Fitting an antibody to a Mycoplasma ovis PLD domain protein

A surface that mixes charged side chains with exposed hydrocarbon poses a double problem: a binder must cover the nonpolar parts while leaving each polar group a partner or access to water. Here that surface belongs to a restriction endonuclease PLD domain-containing protein from Mycoplasma ovis, and the binder is an antibody Fv.

Target: MEDEVLVTSICTFLEEQEQELLNDRFREELKKSDRLEISVGFCSYESLRELEKLILQMNIKKVCVILGMYYFNGFPEPLHKFTLEMNERWMKAGIGEIRLVHAWKYHVKLYCFFRNNQIFSAIFGSPNLSFLTERPVNHKAQKEMACLIKEPKNSQVFQNI

Starting antibody: VH: EVQLVESGGGLVQPGGSLRLSCAASGFSLDDYSIHWVRQAPGKGLEWVAYILTYIDNTDYADSVKGRFTISADTSKNTAYLQMNSLRAEDTAVYYCSRPKTPLISVGYFAYWGQGTLVTVSS VL: DIQMTQSPSSLSASVGDRVTITCRASQAINKYLAWYQQKPGKAPKLLIYAASKLQSGVPSRFSGSGSGTDFTLTISSLQPEDFATYYCQSSYKYATFGQGTKVEIK

Structure prediction before any mutation:
Amino acid sequence: MEDEVLVTSICTFLEEQEQELLNDRFREELKKSDRLEISVGFCSYESLRELEKLILQMNIKKVCVILGMYYFNGFPEPLHKFTLEMNERWMKAGIGEIRLVHAWKYHVKLYCFFRNNQIFSAIFGSPNLSFLTERPVNHKAQKEMACLIKEPKNSQVFQNI
Amino acid sequence: EVQLVESGGGLVQPGGSLRLSCAASGFSLDDYSIHWVRQAPGKGLEWVAYILTYIDNTDYADSVKGRFTISADTSKNTAYLQMNSLRAEDTAVYYCSRPKTPLISVGYFAYWGQGTLVTVSS
Amino acid sequence: DIQMTQSPSSLSASVGDRVTITCRASQAINKYLAWYQQKPGKAPKLLIYAASKLQSGVPSRFSGSGSGTDFTLTISSLQPEDFATYYCQSSYKYATFGQGTKVEIK
């Protein structure tokens, strides 16, 4: 099993470090997938739209997105309307759904990639979905990190989540 | 009733160009992808290209990349295949087709036009 | 890229025969497989989708089975109108057709 560290943007004063962009790796793993399961606290209109484009472009057969914090923190009306419309489109096409968590605050940021009904990699960490629209080189002070787990069924760390 | 009608086929010399049209009725190109599938004389089916206007996405078979361009005019509910730098091996009946379900880029081709013949010959 | 290989390339059969055509994918495609019938001079017609589901208006003598890499189209009792060429197609990531199987009168 191989675990890899991903960053939301390249830190230029840490040059020559093993820095891999989360955005690039997420797209790479998604391209290999036929099903995607995501849990995040928050999202933006831009990141949801980009996700939808990727799902349709890559012919992802099933997708489930769980938004964990909006029930408690409030769902901005324009974003809420957009999310409901997107969910309706996905359900009509039979490709997926977007769910809200109601029972408790849900802070888990987890991205699970499946092929032929088998999970083959997962990403977890601090980033919400906004990484999909972030620049590859950004402000150093706002860098976030995630971990990639290959073959997560064989990972003790993943099974303890 | 869902219908697809191709037009624009004909005889063209190698290196020439043609534009095919696929007029759709009974559904909106806003909702469904449109595909071009071709069949050379006596040969099998070959997928060529698709467009999904909902996300402005297109893709092409390797054999036609850089030479063919698919586009759509949703106000006319019509898709187009611009074919440039035509070769003898592009000789085929060209079908347009629509998947069974909306929004998906690739699916099961439930609806087909009757095809338009393109002949590339000196 | 996914390649779809059909077997046999052609076959001869009589009315009433049970006909079986196979299709193999170069990698697993789950159930994302369709079967088409094409008669000379006509567009293809969808018979089976999702490997085993019968398209509306298609006779029940047609059936499909399989998942993963190996798929089968079966015609339980061949009728005169069934002499045609049959194609499989993967819809998994890309639209890829098999090379076709011609069913002829013996």

Numbering runs sequentially along each chain, without an antibody numbering scheme. All structures and binding changes are computational predictions, not experimental observations. At the start, the heavy-chain loops meet the helices bearing target L56 and R89, while the light-chain loops meet target D34, N59 and K61. Each design modifies the running best, initially the starting antibody.

Design 1. The computed result for heavy-chain I55F with light-chain Y92P is weaker binding. I55 packs against target K53 and L56, while Y92 hydrogen-bonds to target D34 and, through its backbone, to N59. The variant cannot be placed reliably. Phenylalanine adds bulk, and proline removes the phenol and constrains the backbone, so either could be responsible.

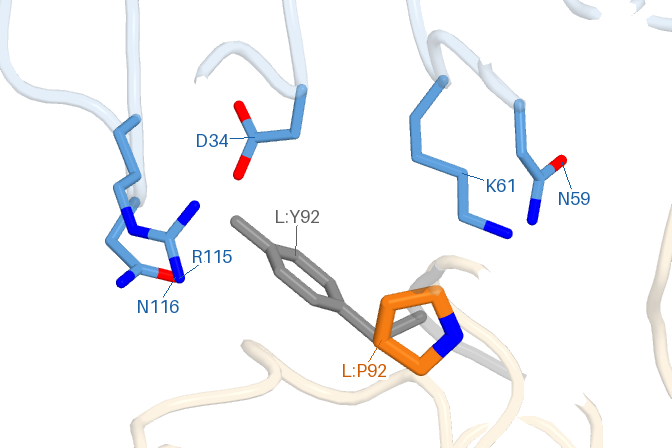
Light-chain Y92P overlaid on the earlier pose, with the old side chain gray, the new one orange, and target residues including D34 and N59 blue. Only one of the repeated predictions is pictured each time, with dashes for its possible hydrogen bonds; the text goes by what most predictions agree on, which may be fewer bonds.

Design 2. Variant light-chain K93R has lower predicted affinity than the running best. Lysine hydrogen-bonds to the backbone of target K31, S33 and M58. With arginine no dependable binding geometry emerges, perhaps because its broad, flat guanidinium fits poorly among carbonyls that suit a compact ammonium group.

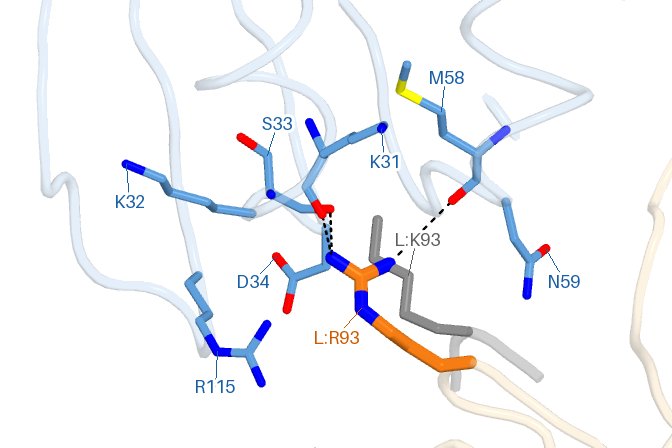
Light-chain K93R beside target K31, S33 and M58.

Design 3. Following heavy-chain Y50H with light-chain S91T, predicted binding is reduced. Y50 only grazes target Q57, whereas the S91 backbone bonds to target N59 and K61. Threonine's branch might disturb that backbone, but the new arrangement is uncertain and the swaps cannot be separated.

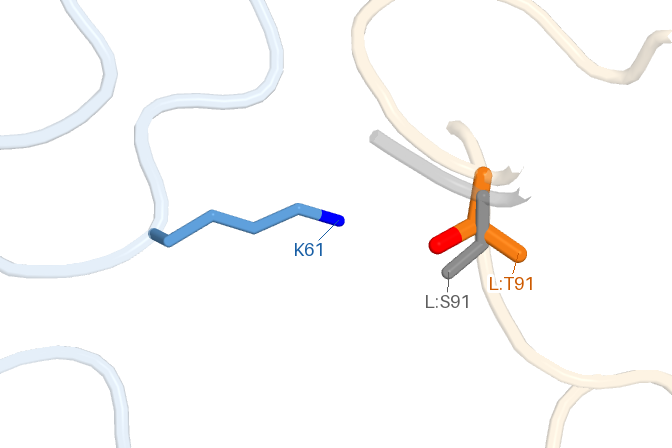
Light-chain S91T beside target K61.

Design 4. For the binder carrying light-chain Y32R, modelled association is disfavored relative to the running best. The tyrosine ring lies against target K61. Arginine would put a positive charge beside that lysine, a plausible penalty, although its actual position is unresolved.

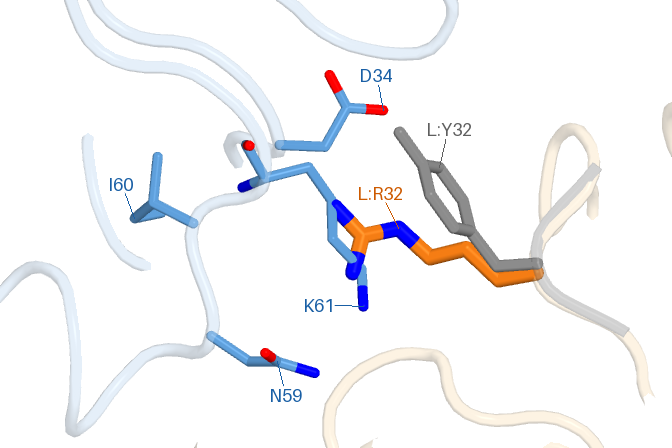
Light-chain Y32R overlaid on the earlier pose, near target N59 and K61.

Design 5. Weaker binding is computed for heavy-chain L52D/S105N. Both original residues engage target L56, L52 by packing and S105 by a hydrogen bond to its backbone. The variant has no trustworthy placement. A carboxylate beside leucine may be costly, and the larger asparagine may crowd the site.

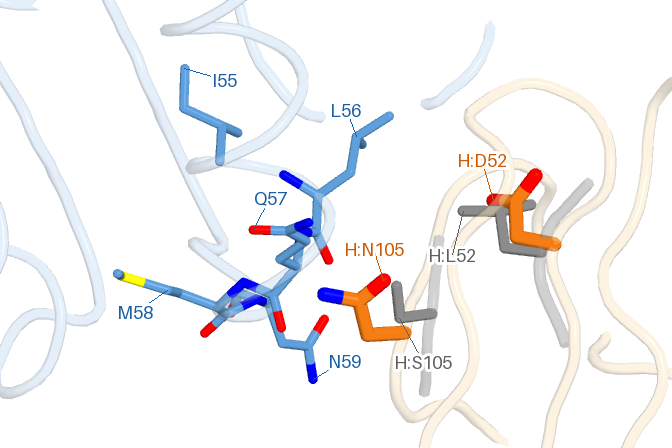
Heavy-chain L52D/S105N overlaid on the earlier pose, near target L56 and Q57.

Design 6. Variant heavy-chain L103I has higher predicted affinity than the running best. Leucine in this CDR-H3 position rests on target R89 and A93; isoleucine keeps both and also reaches L56. Moving the branch point apparently fits the same amount of hydrocarbon more closely to the helices. The swap is carried forward.

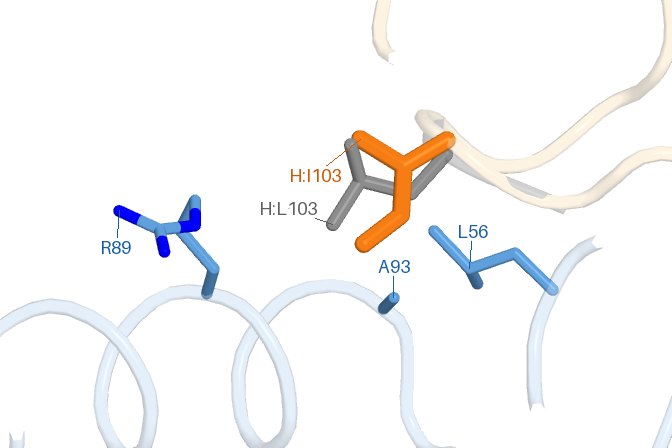
Heavy-chain L103I among target L56, R89 and A93.

Design 7. Following light-chain S91M/Y92L, modelled binding is reduced. Both new side chains pack against target K61, and position 91 keeps its backbone bond there, but the pair's hydrogen bonds to target D34 and N59 disappear. Light-chain A28 gains contacts with target R115 and N116, and light-chain N30 with target N117, seemingly too little to replace the lost polar network.

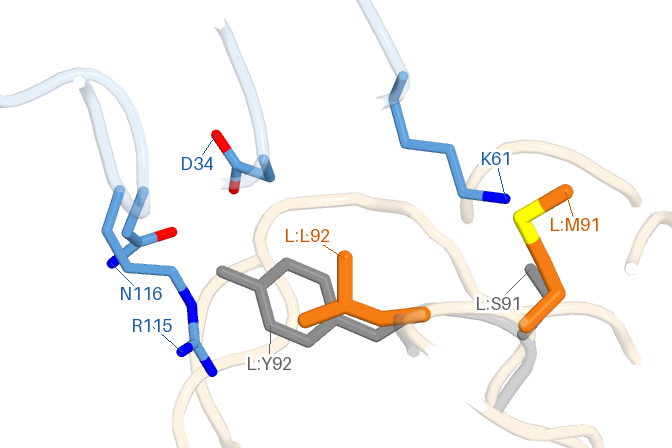
Light-chain S91M/Y92L near target D34, K61 and R115.

Design 8. With heavy-chain N57Y, predicted association is strongly disfavored relative to the running best. Asparagine packs against target Q57, and the tyrosine variant yields no reliable complex. The contacts do not explain so large a loss.

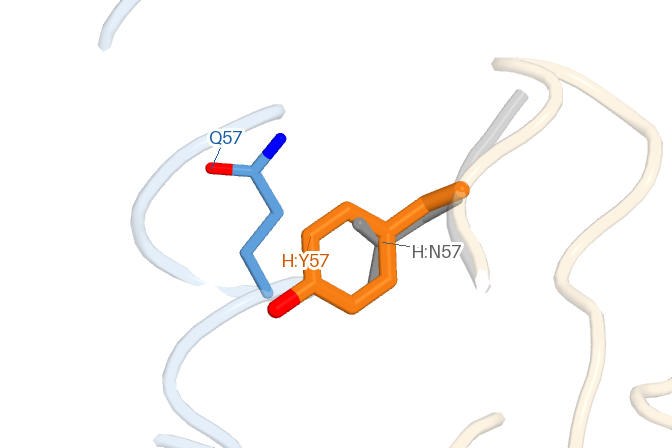
Heavy-chain N57Y overlaid on the earlier pose, beside target Q57.

Design 9. Tighter binding is computed for heavy-chain D30S/S105A. Position 30 has no persistent target contact before or after. A105 gives up serine's hydrogen bond to the target L56 backbone and merely brushes that residue. The bond is therefore dispensable in this combination, though the contacts leave the gain unexplained. Both swaps join the running best.

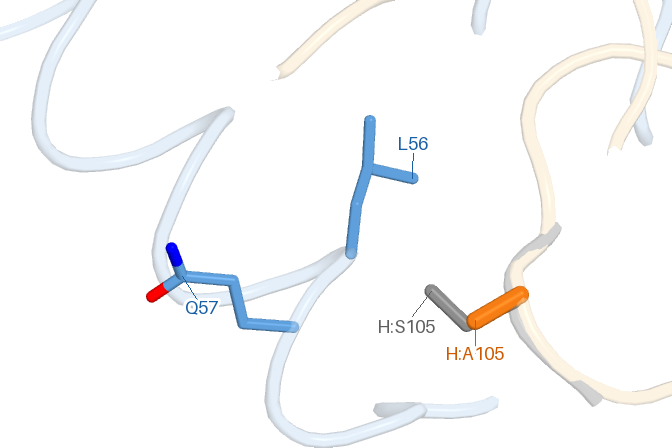
Heavy-chain S105A near target L56 and Q57.

Design 10. The variant with heavy-chain V106G and light-chain I29M has far lower predicted affinity. V106 only skims target N59 and K61, as I29 does target N116, yet their replacement leaves the binding mode undefined. They may support loop shapes that flexible glycine or methionine cannot maintain.

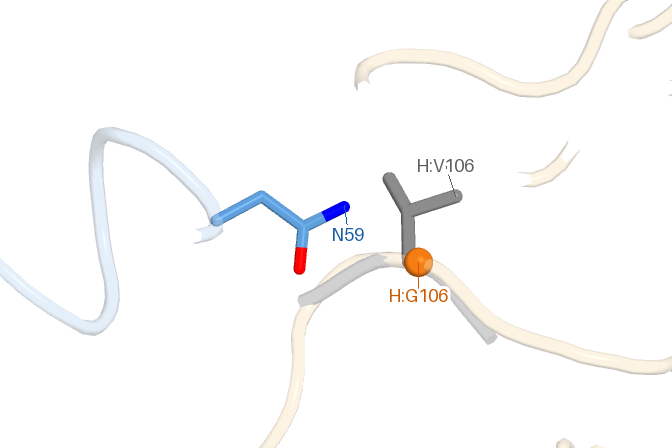
Heavy-chain V106G beside target N59.

Design 11. Following heavy-chain I103T, predicted binding is essentially unaltered. Threonine retains packing with target L56 but loses R89 and A93, while heavy-chain P102 gains contact with target K92. That gain may compensate, or reaching L56 with a beta-branched residue may matter most. The running best keeps isoleucine.

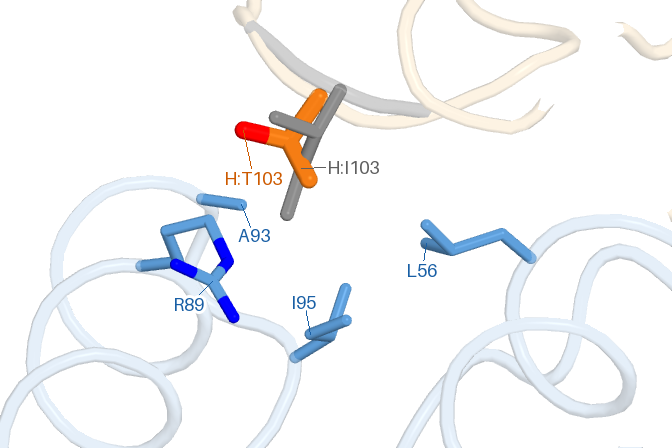
Heavy-chain I103T among target L56, R89 and A93.

Design 12. For heavy-chain Y54S with light-chain Y92N, modelled association is strongly disfavored. Y54 hydrogen-bonds to target E52 and R89 and packs against both and L56; Y92 packs against and bonds to target D34. The smaller replacements probably cannot span those distances, and no convincing complex is obtained.

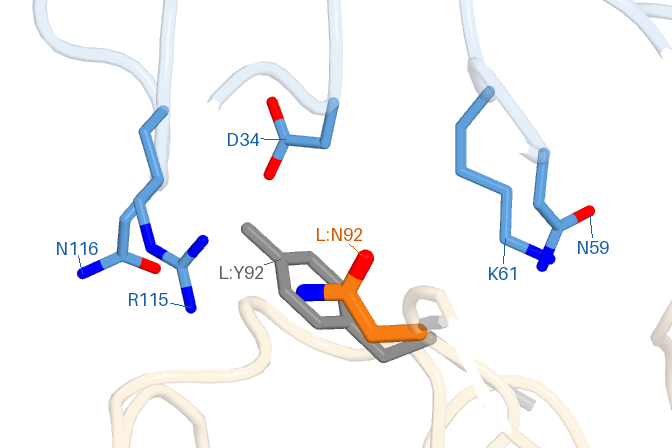
Light-chain Y92N near target D34, N59 and K61.

Design 13. Much weaker binding is computed for heavy-chain Y50A/I55L. Y50 lightly touches target Q57, and I55 now lies across target K53, L56 and Q57. The variant's orientation is uncertain. Removing the ring could undermine CDR-H2, or leucine could fit the helix less well.

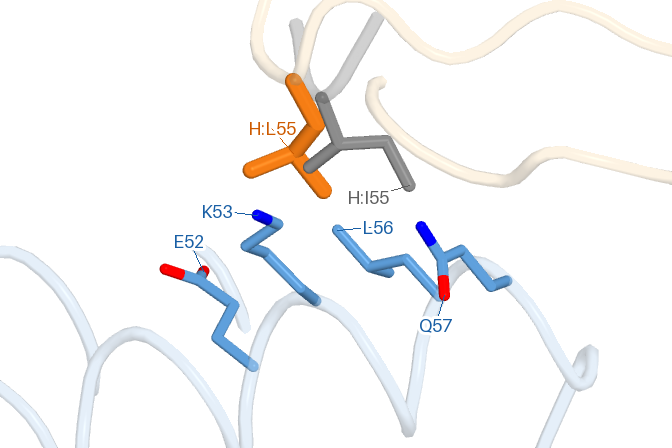
Heavy-chain I55L near target K53, L56 and Q57.

Design 14. The variant with heavy-chain N57Y and light-chain Y94E has higher predicted affinity than the running best. Y57 packs against target Q57 as asparagine does, and neither residue at light-chain 94 makes lasting target contact. Light-chain Y92 gains a backbone bond to target K61. Since N57Y alone fares badly in design 8, its effect seems to depend on context: Y94E, the intervening heavy-chain D30S/S105A, or both. Glutamate might complement this lysine-rich site from a distance. Both swaps are carried forward.

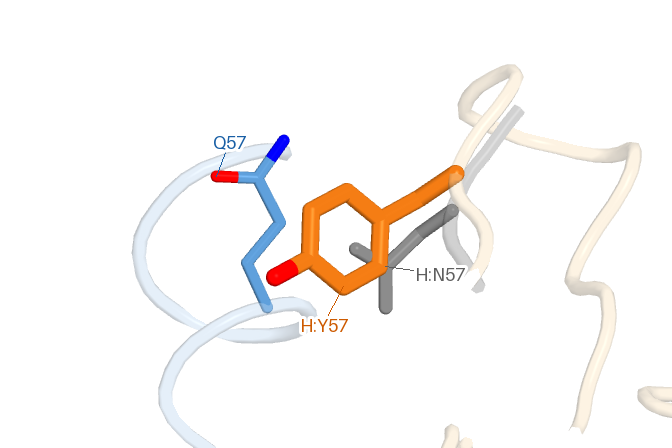
Heavy-chain N57Y beside target Q57.

Design 15. Following heavy-chain Y54H with light-chain Y32A, predicted binding is greatly reduced. Histidine keeps only packing with target R89, losing the bonds to E52 and R89, and alanine scarcely reaches target K61. Light-chain Y92 also loses its backbone bond to K61. New bonds from light-chain N30 and K93 to target N116 and K31, respectively, apparently cannot compensate.

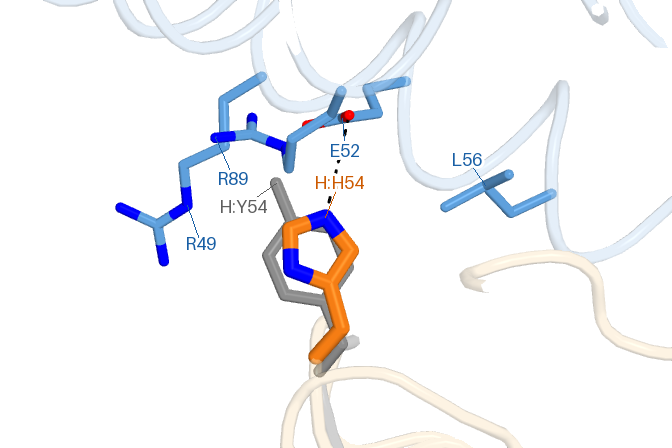
Heavy-chain Y54H among target E52, L56 and R89.

Design 16. For heavy-chain L52F/Y54R, computed association is strongly disfavored relative to the running best. Phenylalanine packs against target L56, which L52 by now only brushes. Arginine, however, loses tyrosine's bonds and packing and sits close to target R89. Lost contacts and charge repulsion probably outweigh any benefit from the new ring.

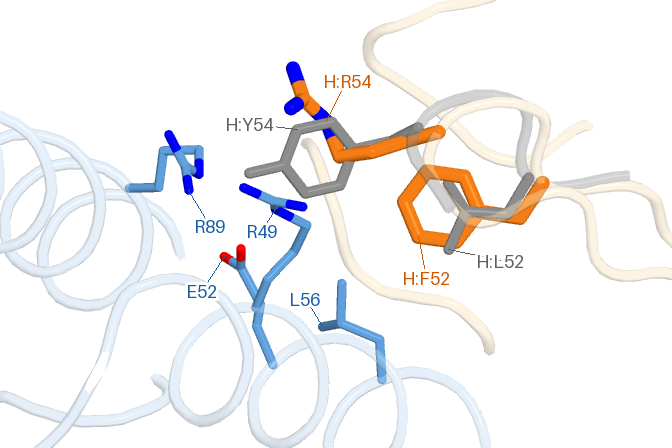
Heavy-chain L52F/Y54R near target E52, L56 and R89.

The overall best is design 14, carrying heavy-chain D30S/N57Y/L103I/S105A and light-chain Y94E. It is predicted to bind far better than the start, with moderate confidence in the modelled interface.

Final antibody: VH: EVQLVESGGGLVQPGGSLRLSCAASGFSLSDYSIHWVRQAPGKGLEWVAYILTYIDYTDYADSVKGRFTISADTSKNTAYLQMNSLRAEDTAVYYCSRPKTPIIAVGYFAYWGQGTLVTVSS VL: DIQMTQSPSSLSASVGDRVTITCRASQAINKYLAWYQQKPGKAPKLLIYAASKLQSGVPSRFSGSGSGTDFTLTISSLQPEDFATYYCQSSYKEATFGQGTKVEIK

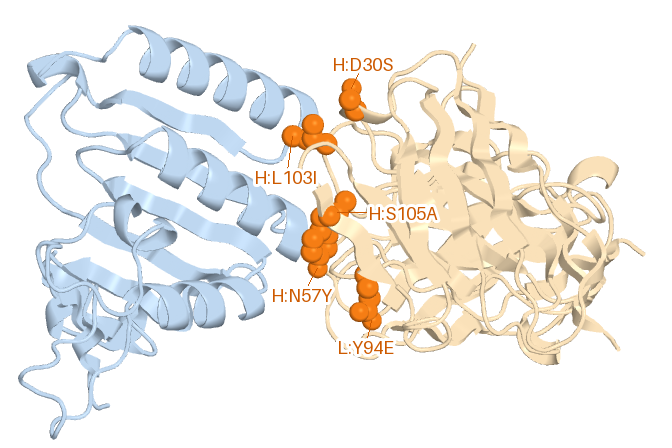
The final complex, with the target pale blue, the binder pale orange, and side chains that differ from the start as orange spheres.

On the target's helices, the predictions favor nonpolar packing around L56 with polar partners at its edge. Heavy-chain Y54 supplies both, bonding to target E52 and R89. Isoleucine suits heavy-chain 55 and 103, with threonine tolerated at 103. Alanine is accommodated at heavy-chain 105, while tyrosine at 57 is supported only alongside the other retained swaps.

In the light chain, the predictions favor Y32 against target K61, S91 and Y92 maintaining the network with target D34, N59 and K61, and K93 meeting backbone carbonyls. They disfavor arginine at light-chain 32 and 93. Paired swaps also suggest avoiding positive charge beside target R89, smaller replacements for the interface tyrosines, and the assumption that a residue with little target contact is free to change.